The target is a TauD/TfdA-like domain-containing protein from Novosphingobium.

Target sequence: MKFRPLHCDFGVEVLDFDTRSGGTGAEISALRSAWEEHGLLLFRGGGALSPERQLEIAAWFGPPPPVDNTGKGDFVTVLHNDDAAGSVALPFHSDLTYTDHPIRGICLHAIALPQGPTSTTFVSGAAGWRSLTDDLKALVSGTTLRHKLDMFASGYDWPVFIAEHPTVLPHPRTGRPVLFVTEYHADRILELDEEQSRRVLDRLFAHLYAHSARYEHVWQLHDLLMIDNIALQHARTAQADPIAGERALQRVALAEATLDELVERARAQEQARAGA

Starting minibinder: GIFSKLFKVFLKGGASASRYLIRILKKKKVKVKVKFDEDSDDPDYVKIKIKFEDEDGNVIDTLNLKLPKELVKKHPERFGDFKKRLKEIEEELK

Predicted complex (target, then binder):
Amino acid sequence: MKFRPLHCDFGVEVLDFDTRSGGTGAEISALRSAWEEHGLLLFRGGGALSPERQLEIAAWFGPPPPVDNTGKGDFVTVLHNDDAAGSVALPFHSDLTYTDHPIRGICLHAIALPQGPTSTTFVSGAAGWRSLTDDLKALVSGTTLRHKLDMFASGYDWPVFIAEHPTVLPHPRTGRPVLFVTEYHADRILELDEEQSRRVLDRLFAHLYAHSARYEHVWQLHDLLMIDNIALQHARTAQADPIAGERALQRVALAEATLDELVERARAQEQARAGA
Amino acid sequence: GIFSKLFKVFLKGGASASRYLIRILKKKKVKVKVKFDEDSDDPDYVKIKIKFEDEDGNVIDTLNLKLPKELVKKHPERFGDFKKRLKEIEEELK
């Protein structure tokens, strides 16, 4: 099993590994280490995976969600191209950063692709932190970022999801600092006034999203990506016209923590409240 | 059209998403006009019309939003913030 760099700062293609039947203990250990180090794994050329096999592979990297959100016992969903947003680019984000428990990882498998190229673009908040200037590091160290999703047109209710995370987040698995700032969800750096927050955020985005910092993944059929949702952000390239064909990505999400870890966090939080 | 779809996607994000949207529309030389019809001539809805105009003032796309009046009354701060965001976008694109 060998690894080929996808980008100078992050991501590797996994070579000499059979996604259909592989998974010795040694292989799993090497894959976990590569994911922690590089934040993105690409498996290419292995053919179609059943939902069950994709879930098995994804589970090598973290726990499945505690509750199946389909109500059918399935932890695998399919993302289809949305014709309402067909040609529209989606800004850089990490999934569920507007919640207290952002997703640990996302496993995507291309099961249908349209005519013509379609891509997903990635950047690394971990690499972005390492290369950030000392003055910007000083400005954002110890600050808190508000992340927001506003579902203003979602019918019967007006849900607004807000979560606050360190602007510089210690990675939950490695402790390494991540510039945890995404253009889609970033609302405000709380310690700065509105104008200062805007200016600092604009400087952070110019740095994070520089052309040289981007890995544009041009999908090939049956590509399998294992994505570190904390270290990396992703942006959707504008999708082709629906007449050009279907794009379907089979998706497994990994929870930030196991059920046991969530129970321990709840117990510790209860103890902290009781001690106050 | 394309501009109304873009607008709906980016309005779901935080303040940074709105600023990114403004940059896209400025680069394409698109202006935005926002009209709030909070009038009671529709008993059930607050209506918001968003027009997208080219440099010559021609309307090239329109987004019409209907918000239930009961929802607006239930969430007056959210509606105020939403109006502020729309006014900011309109002003920045003048």
């Amino acid at each position: 099993m060998k690894f080929r760099p996808l980008h100078c700062d992050f991501g590797v293609e996994v070579l000499d590994f059979d996604t259909r039947s592989g998974g010795t203990g040694a292989e799993i250990s090497a894959l976990r280490s590569a994911w922690e180090e590089h934040g993105l794994l690409l498996f290419r050329g292995g053919g179609a995976l059943s939902p069950e096999r994709q879930l098995e592979i994804a589970a090598w990297f973290g726990p499945p969600p505690p509750v199946d959100n389909t109500g059918k016992g399935d932890f695998v969903t399919v993302l289809h191209n949305d014709d309402a947003a067909g040609s529209v680019a989606l800004p850089f984000h990490s999934d569920l950063t507007y919640t207290d428990h952002p997703i640990r990882g996302i496993c995507l498998h291309a099961i249908a692709l349209p005519q013509g190229p379609t891509s997903t673009t990635f950047v690394s908040g971990a690499a972005g932190w390492r290369s950030l200037t000392d003055d910007l590091k000083a400005l954002v160290s110890g600050t808190t970022l508000r992340h927001k999703l506003d579902m203003f047109a979602s019918g019967y209710d007006w849900p607004v999801f807000i979560a606050e995370h360190p602007t510089v987040l210690p990675h939950p698995r490695t402790g390494r600092p991540v510039l945890f700032v995404t253009e889609y969800h970033a609302d405000r750096i709380l310690e700065l006034d509105e104008e200062q927050s805007r200016r600092v955020l604009d400087r952070l985005f110019a740095h994070l999203y520089a052309h040289s910092a981007r890995y544009e993944h041009v999908w090939q059929l049956h590509d399998l990506l294992m994505i570190d949702n904390i270290a990396l952000q992703h942006a959707r390239t504008a999708q082709a016209d629906p007449i050009a064909g279907e794009r379907a990505l089979q998706r497994v999400a990994l929870a930030e923590a196991t059920l046991d870890e969530l129970v321990e966090r709840a117990r510790a939080q209860e103890q902290a409240r009781a001690g106050a | 059209g394309i501009f109304s779809k873009l607008f709906k996607v980016f309005l779901k994000g935080g303040a940074s998403a709105s600023r990114y949207l403004i940059r896209i529309l400025k680069k394409k030389k698109v202006k935005v006009k926002v009209k709030f019809d909070e009038d009671s001539d529709d008993p059930d809805y607050v209506k918001i019309k968003i027009k997208f105009e080219d440099e010559d003032g021609n309307v090239i796309d329109t987004l019409n939003l209907k918000l239930p009046k009961e929802l607006v009354k239930k969430h007056p701060e959210r509606f105020g913030d939403f109006k502020k965001r729309l006014k900011e976008i309109e002003e920045e694109l003048k």

Every structure and every effect on binding described here comes from computation, not experiment.

## Variant 1

Do V9H and A15S make this binder stickier to the target?

Result: No, it is predicted to be less sticky. Both positions keep their backbone hydrogen bonds. H9 adds packing against target Y184, while S15 trades packing on target D187 for a hydrogen bond to its backbone. These contacts do not readily explain the decline, and the starting sequence remains the working design.

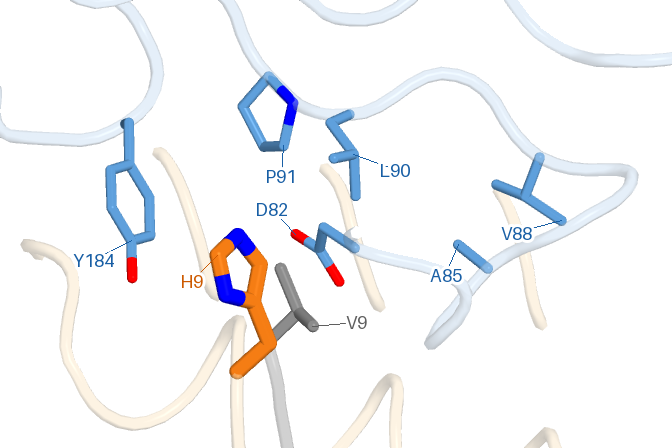
V9H near target L90, P91 and Y184, with the old side chain gray, the new one orange and target residues blue. Each close-up shows one of several predicted models, with close polar atoms joined by dashes; the text follows the consensus of the predictions, so the two can differ.

## Variant 2

Would K8F with R23Y be a step backward?

Result: Yes, predicted binding worsens sharply. K8 only grazes target F152, but R23 forms a salt bridge with target E183 that tyrosine cannot make. That loss may matter, although the variant has no reliable bound structure and neither replacement is tested alone.

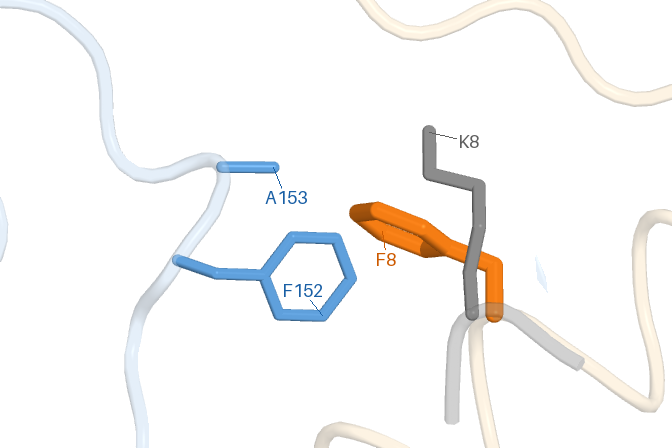
K8F beside target F152 and A153, with the variant overlaid on the earlier pose.

## Variant 3

Would a variant with K12P and R78I be preferred over the working design?

Result: No, the working design is predicted to bind far better. The backbone of K12 hydrogen-bonds with that of target D150, and R78 bonds to the backbone of target W158. Proline lacks a backbone NH and isoleucine has no polar side chain, which may be why the variant finds no convincing placement.

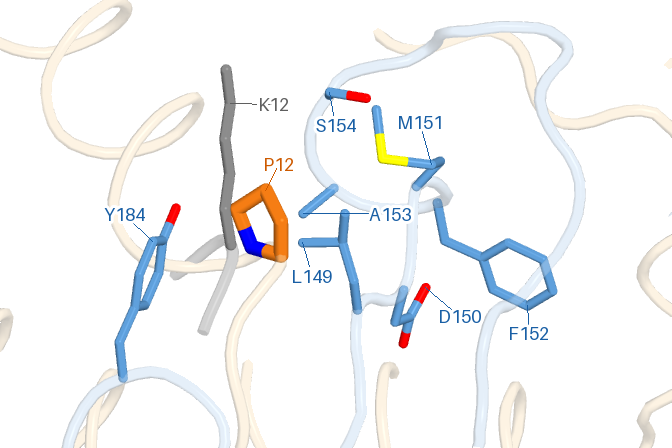
K12P among target D150, M151 and F152.

## Variant 4

Is the combination of K5P, L67F and F82L worth making?

Result: Probably not; binding is predicted to fall steeply. The binder sits differently, with position 5 moving from target A84 to N69 and L96. F67 keeps target W158 and adds P159, but L82 loses the phenylalanine's hold on target F152 and W158. Both that loss and a proline in the first helix could contribute.

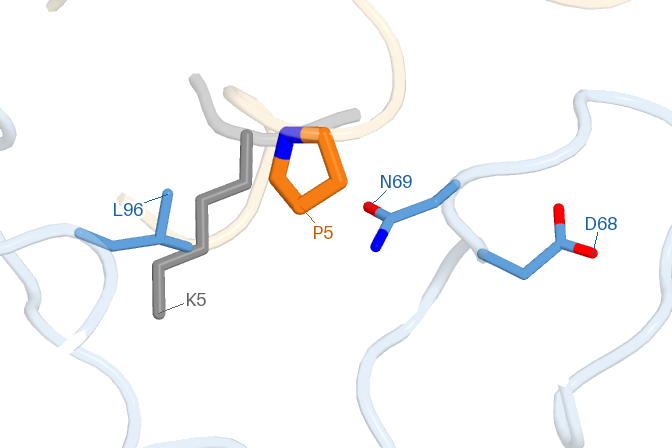
K5P near target D68, N69 and L96, with the old binder overlaid on the new pose.

## Variant 5

Would K5E, L6A and L71M be expected to raise or lower binding?

Result: Lower it, most likely by a lot. In the working design, K5, L6 and L71 rest against target A84, V88 and D157, respectively. Alanine may be too short to reach V88, but with three changes and no dependable complex, the cause stays open.

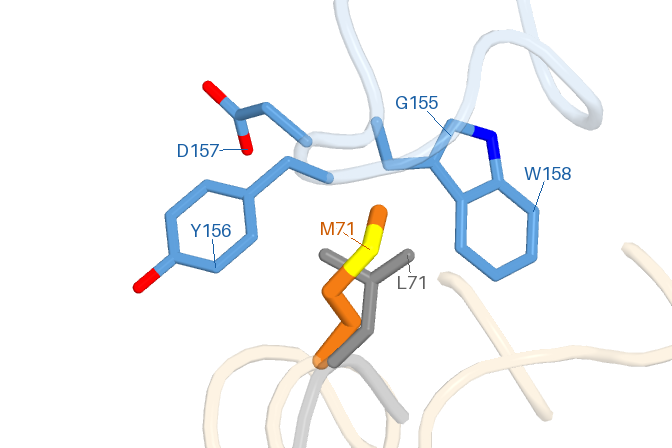
L71M near target Y156, D157 and W158, with the variant overlaid on the earlier pose.

## Variant 6

What do K5L, A15M and E70S do to affinity?

Result: They greatly reduce predicted affinity. K5 touches target A84, A15 lies against target D187, and E70 has no lasting contact. Methionine might crowd the close backbone approach at position 15, though the variant's placement is too uncertain to confirm this.

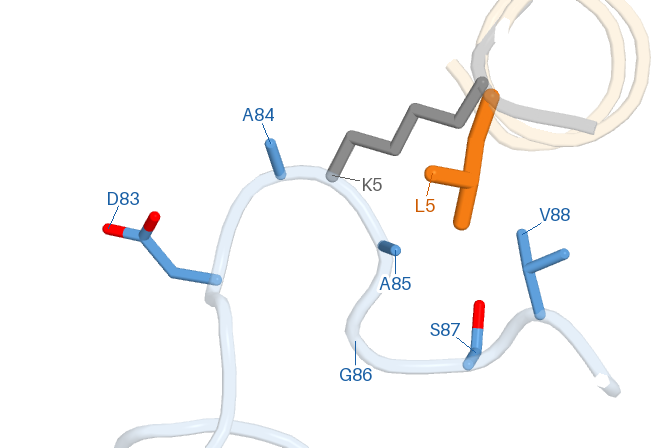
K5L near target A84, A85 and V88, with the variant overlaid on the earlier pose.

## Variant 7

Do R19N and F82I make the binder stickier?

Result: No, it is modelled as much less sticky. No clear binding arrangement emerges. The replacements remove both the charge that pairs with target D202 and the aromatic ring that meets target F152 and W158, so either could be responsible.

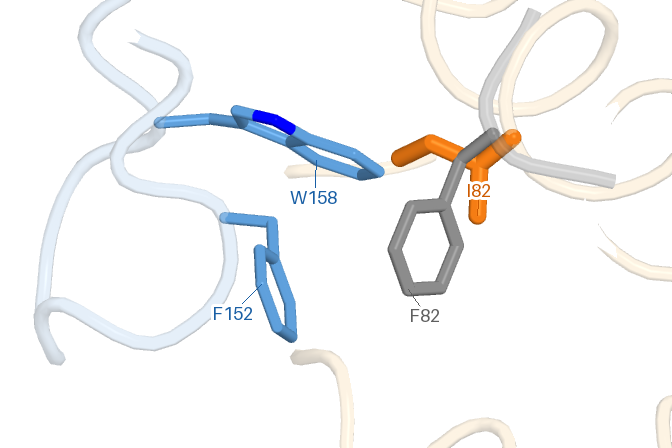
F82I beside target F152 and W158, with the variant overlaid on the earlier pose.

## Variant 8

Would F82D alone be a step backward?

Result: Yes, computed binding worsens greatly. This single replacement is enough to leave the binder without a trustworthy pose. A small, charged aspartate is probably a poor substitute for phenylalanine against the rings of target F152 and W158. The setbacks in variants carrying F82L and F82I also fit a preference for an aromatic side chain.

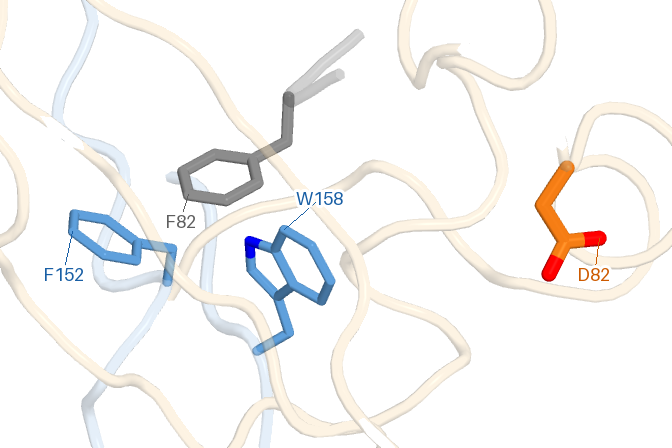
F82D beside target F152 and W158, with the variant overlaid on the earlier pose.

## Variant 9

Would K5E with L6Y be preferred for engaging the target?

Result: No, the working design, still the starting sequence, is expected to bind far better. K5 and L6 lie against target A84 and V88, whereas the variant cannot be placed reliably. The charge reversal or the bulky ring may suit this small, nonpolar patch poorly.

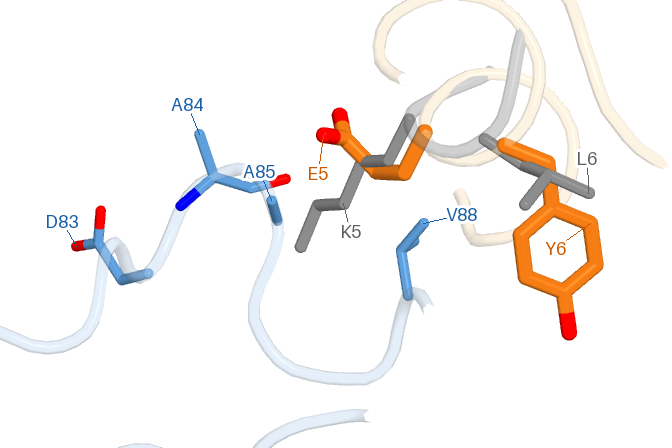
K5E and L6Y near target D83, A84 and V88, with the variant overlaid on the earlier pose.

## Variant 10

Is L6M worth making?

Result: Probably, yes. A gain in binding is predicted. Methionine touches target V88 just as leucine does, so the contacts alone do not explain it. Its flexible, unbranched chain may fit the valine more comfortably. M6 enters the working design.

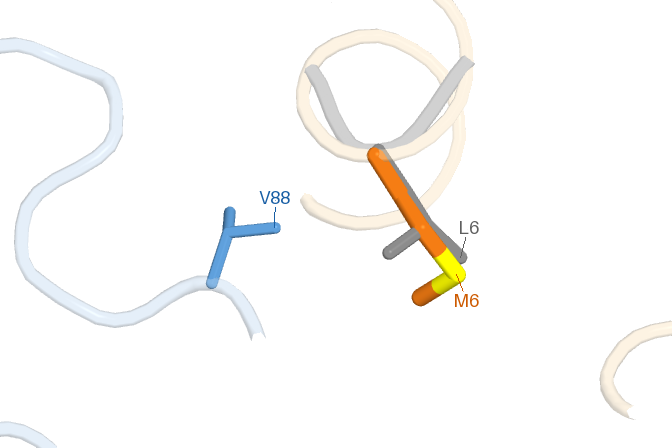
L6M beside target V88.

## Variant 11

Would I2Y, Y20W and L67I be expected to raise or lower binding?

Result: Raise it, according to the prediction. W20 keeps the tyrosine's contacts with target P91 and E183 and also reaches A89 and L90. Position 2 stays on target V88, while position 67, now against target A153 in the working design, shifts to F152. Smaller contacts rearrange nearby, with V9 replacing F10 against target P91. Tryptophan's broader ring plausibly helps, but its share is not isolated. All three replacements carry forward.

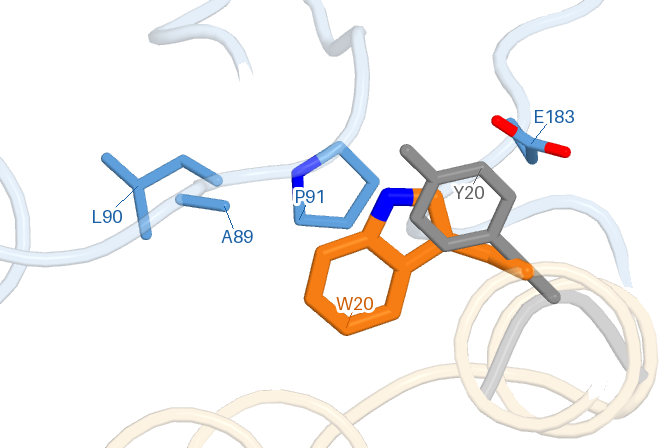
Y20W with target A89, L90, P91 and E183.

## Variant 12

What do M6L and V9Q do to affinity?

Result: They reduce predicted affinity. The restored leucine only brushes target V88 and A89. Q9 adds a hydrogen bond to target Y184 but leaves P91, and binder W20 loses its packing on target A89, L90 and P91. Looser packing may outweigh the new bond. Neither replacement is kept.

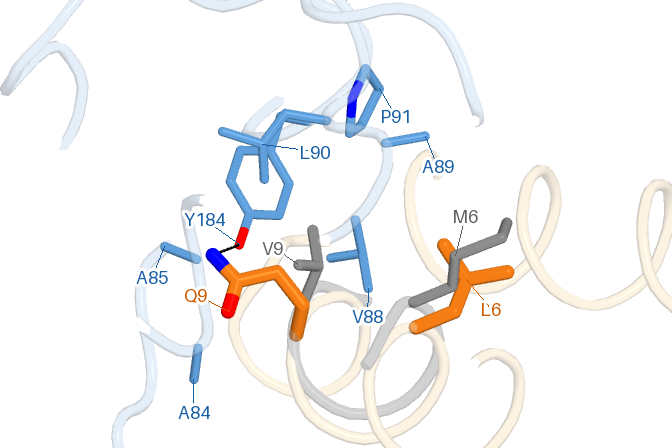
V9Q and M6L near target V88, L90, P91 and Y184.

## Variant 13

Do S16R, R19N and K28R make the binder stickier?

Result: No, it is predicted to be about equally sticky. R16 gains a salt bridge to target D202, N19 hydrogen-bonds to the same residue, and R28 reaches the backbone of target A238. However, R16 takes over from R19 as a positive charge close to target R198. Gains and costs may cancel, and the working design is unchanged.

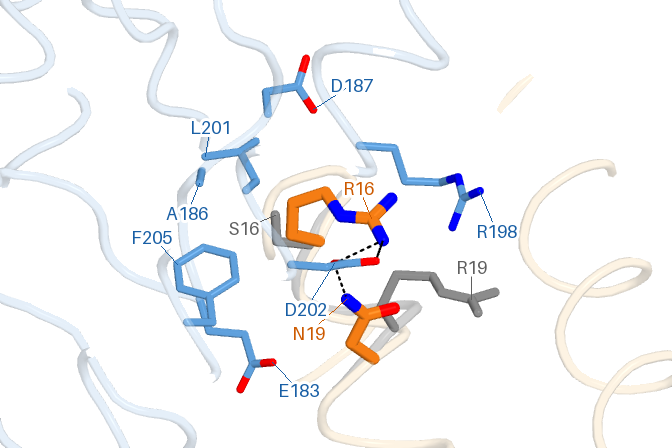
S16R and R19N near target R198, D202 and F205.

## Variant 14

Would V9Q with F10T be a step backward?

Result: No, it is a predicted step forward. Q9 keeps the backbone hydrogen bond to target Y184 and moves its packing to target A84. F10 has no stable contact in the working design, and T10 only skims the target. Elsewhere, binder Y2 bonds to the backbone of target A89, and I67 and P68 gain target A153 and G155, although A15 loses its backbone bond to target A186.

V9Q also appears in variant 12, so its neighbours seem to matter: keeping M6 and shrinking position 10 may let the helix settle better. Both replacements carry forward.

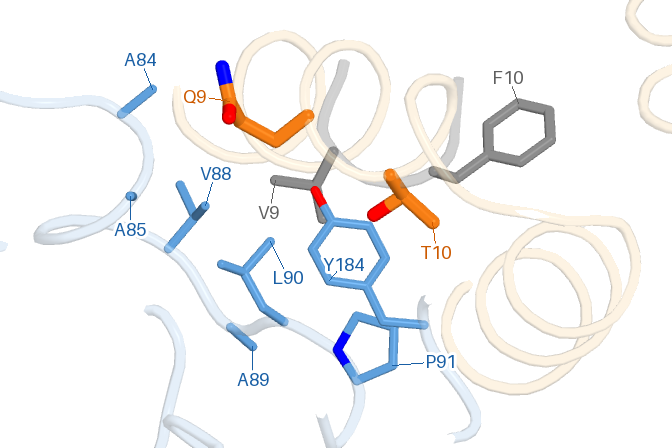
V9Q and F10T near target A84, L90, P91 and Y184.

## Variant 15

Would a variant with A15V, L71Q and F79E be preferred over the working design?

Result: No, the working design is predicted to bind far better. L71 and F79 both offer nonpolar surface to target F152, and A15 sits against target D187. Polar groups around that ring, or added bulk at position 15, could explain why no credible complex forms in the model. None of the replacements is kept.

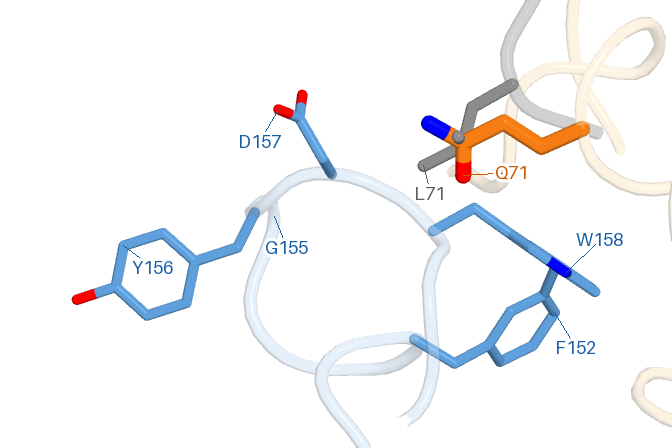
L71Q near target F152, G155 and D157.

## What this target wants

The best design is variant 14, which carries I2Y, L6M, V9Q, F10T, Y20W and L67I and is predicted to bind far better than the start.

Final sequence: GYFSKMFKQTLKGGASASRWLIRILKKKKVKVKVKFDEDSDDPDYVKIKIKFEDEDGNVIDTLNLKIPKELVKKHPERFGDFKKRLKEIEEELK

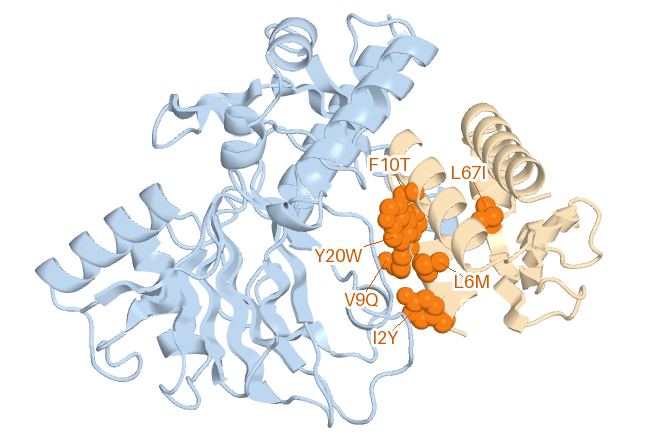
The final complex, with the target pale blue, the binder pale orange and side chains that differ from the start as orange spheres.

The predictions favor a nonpolar cluster around target F152, supplied by binder I67, L71, F79 and F82. The clearest evidence is for keeping phenylalanine at 82. Along target residues 88 to 91, they favor methionine at binder position 6 and, as parts of combined changes, aromatic rings at 2 and 20 and the nearby pairing of Q9 with a small T10.

Binder K12 and residues 14 to 17 make backbone hydrogen bonds to target D150 and the stretch from E183 to D187. Around them, binder R19, R23, K74 and R78 pair with target D202, E183, D157 and D150, respectively, though none of these salt bridges is tested alone.

The predictions argue against aspartate at binder position 82. Less certainly, because the changes come in groups, they disfavor proline in the first helix, replacing K5, enlarging A15, and putting polar side chains at 71 and 79. Extra hydrogen bonds or salt bridges do not by themselves ensure better predicted binding.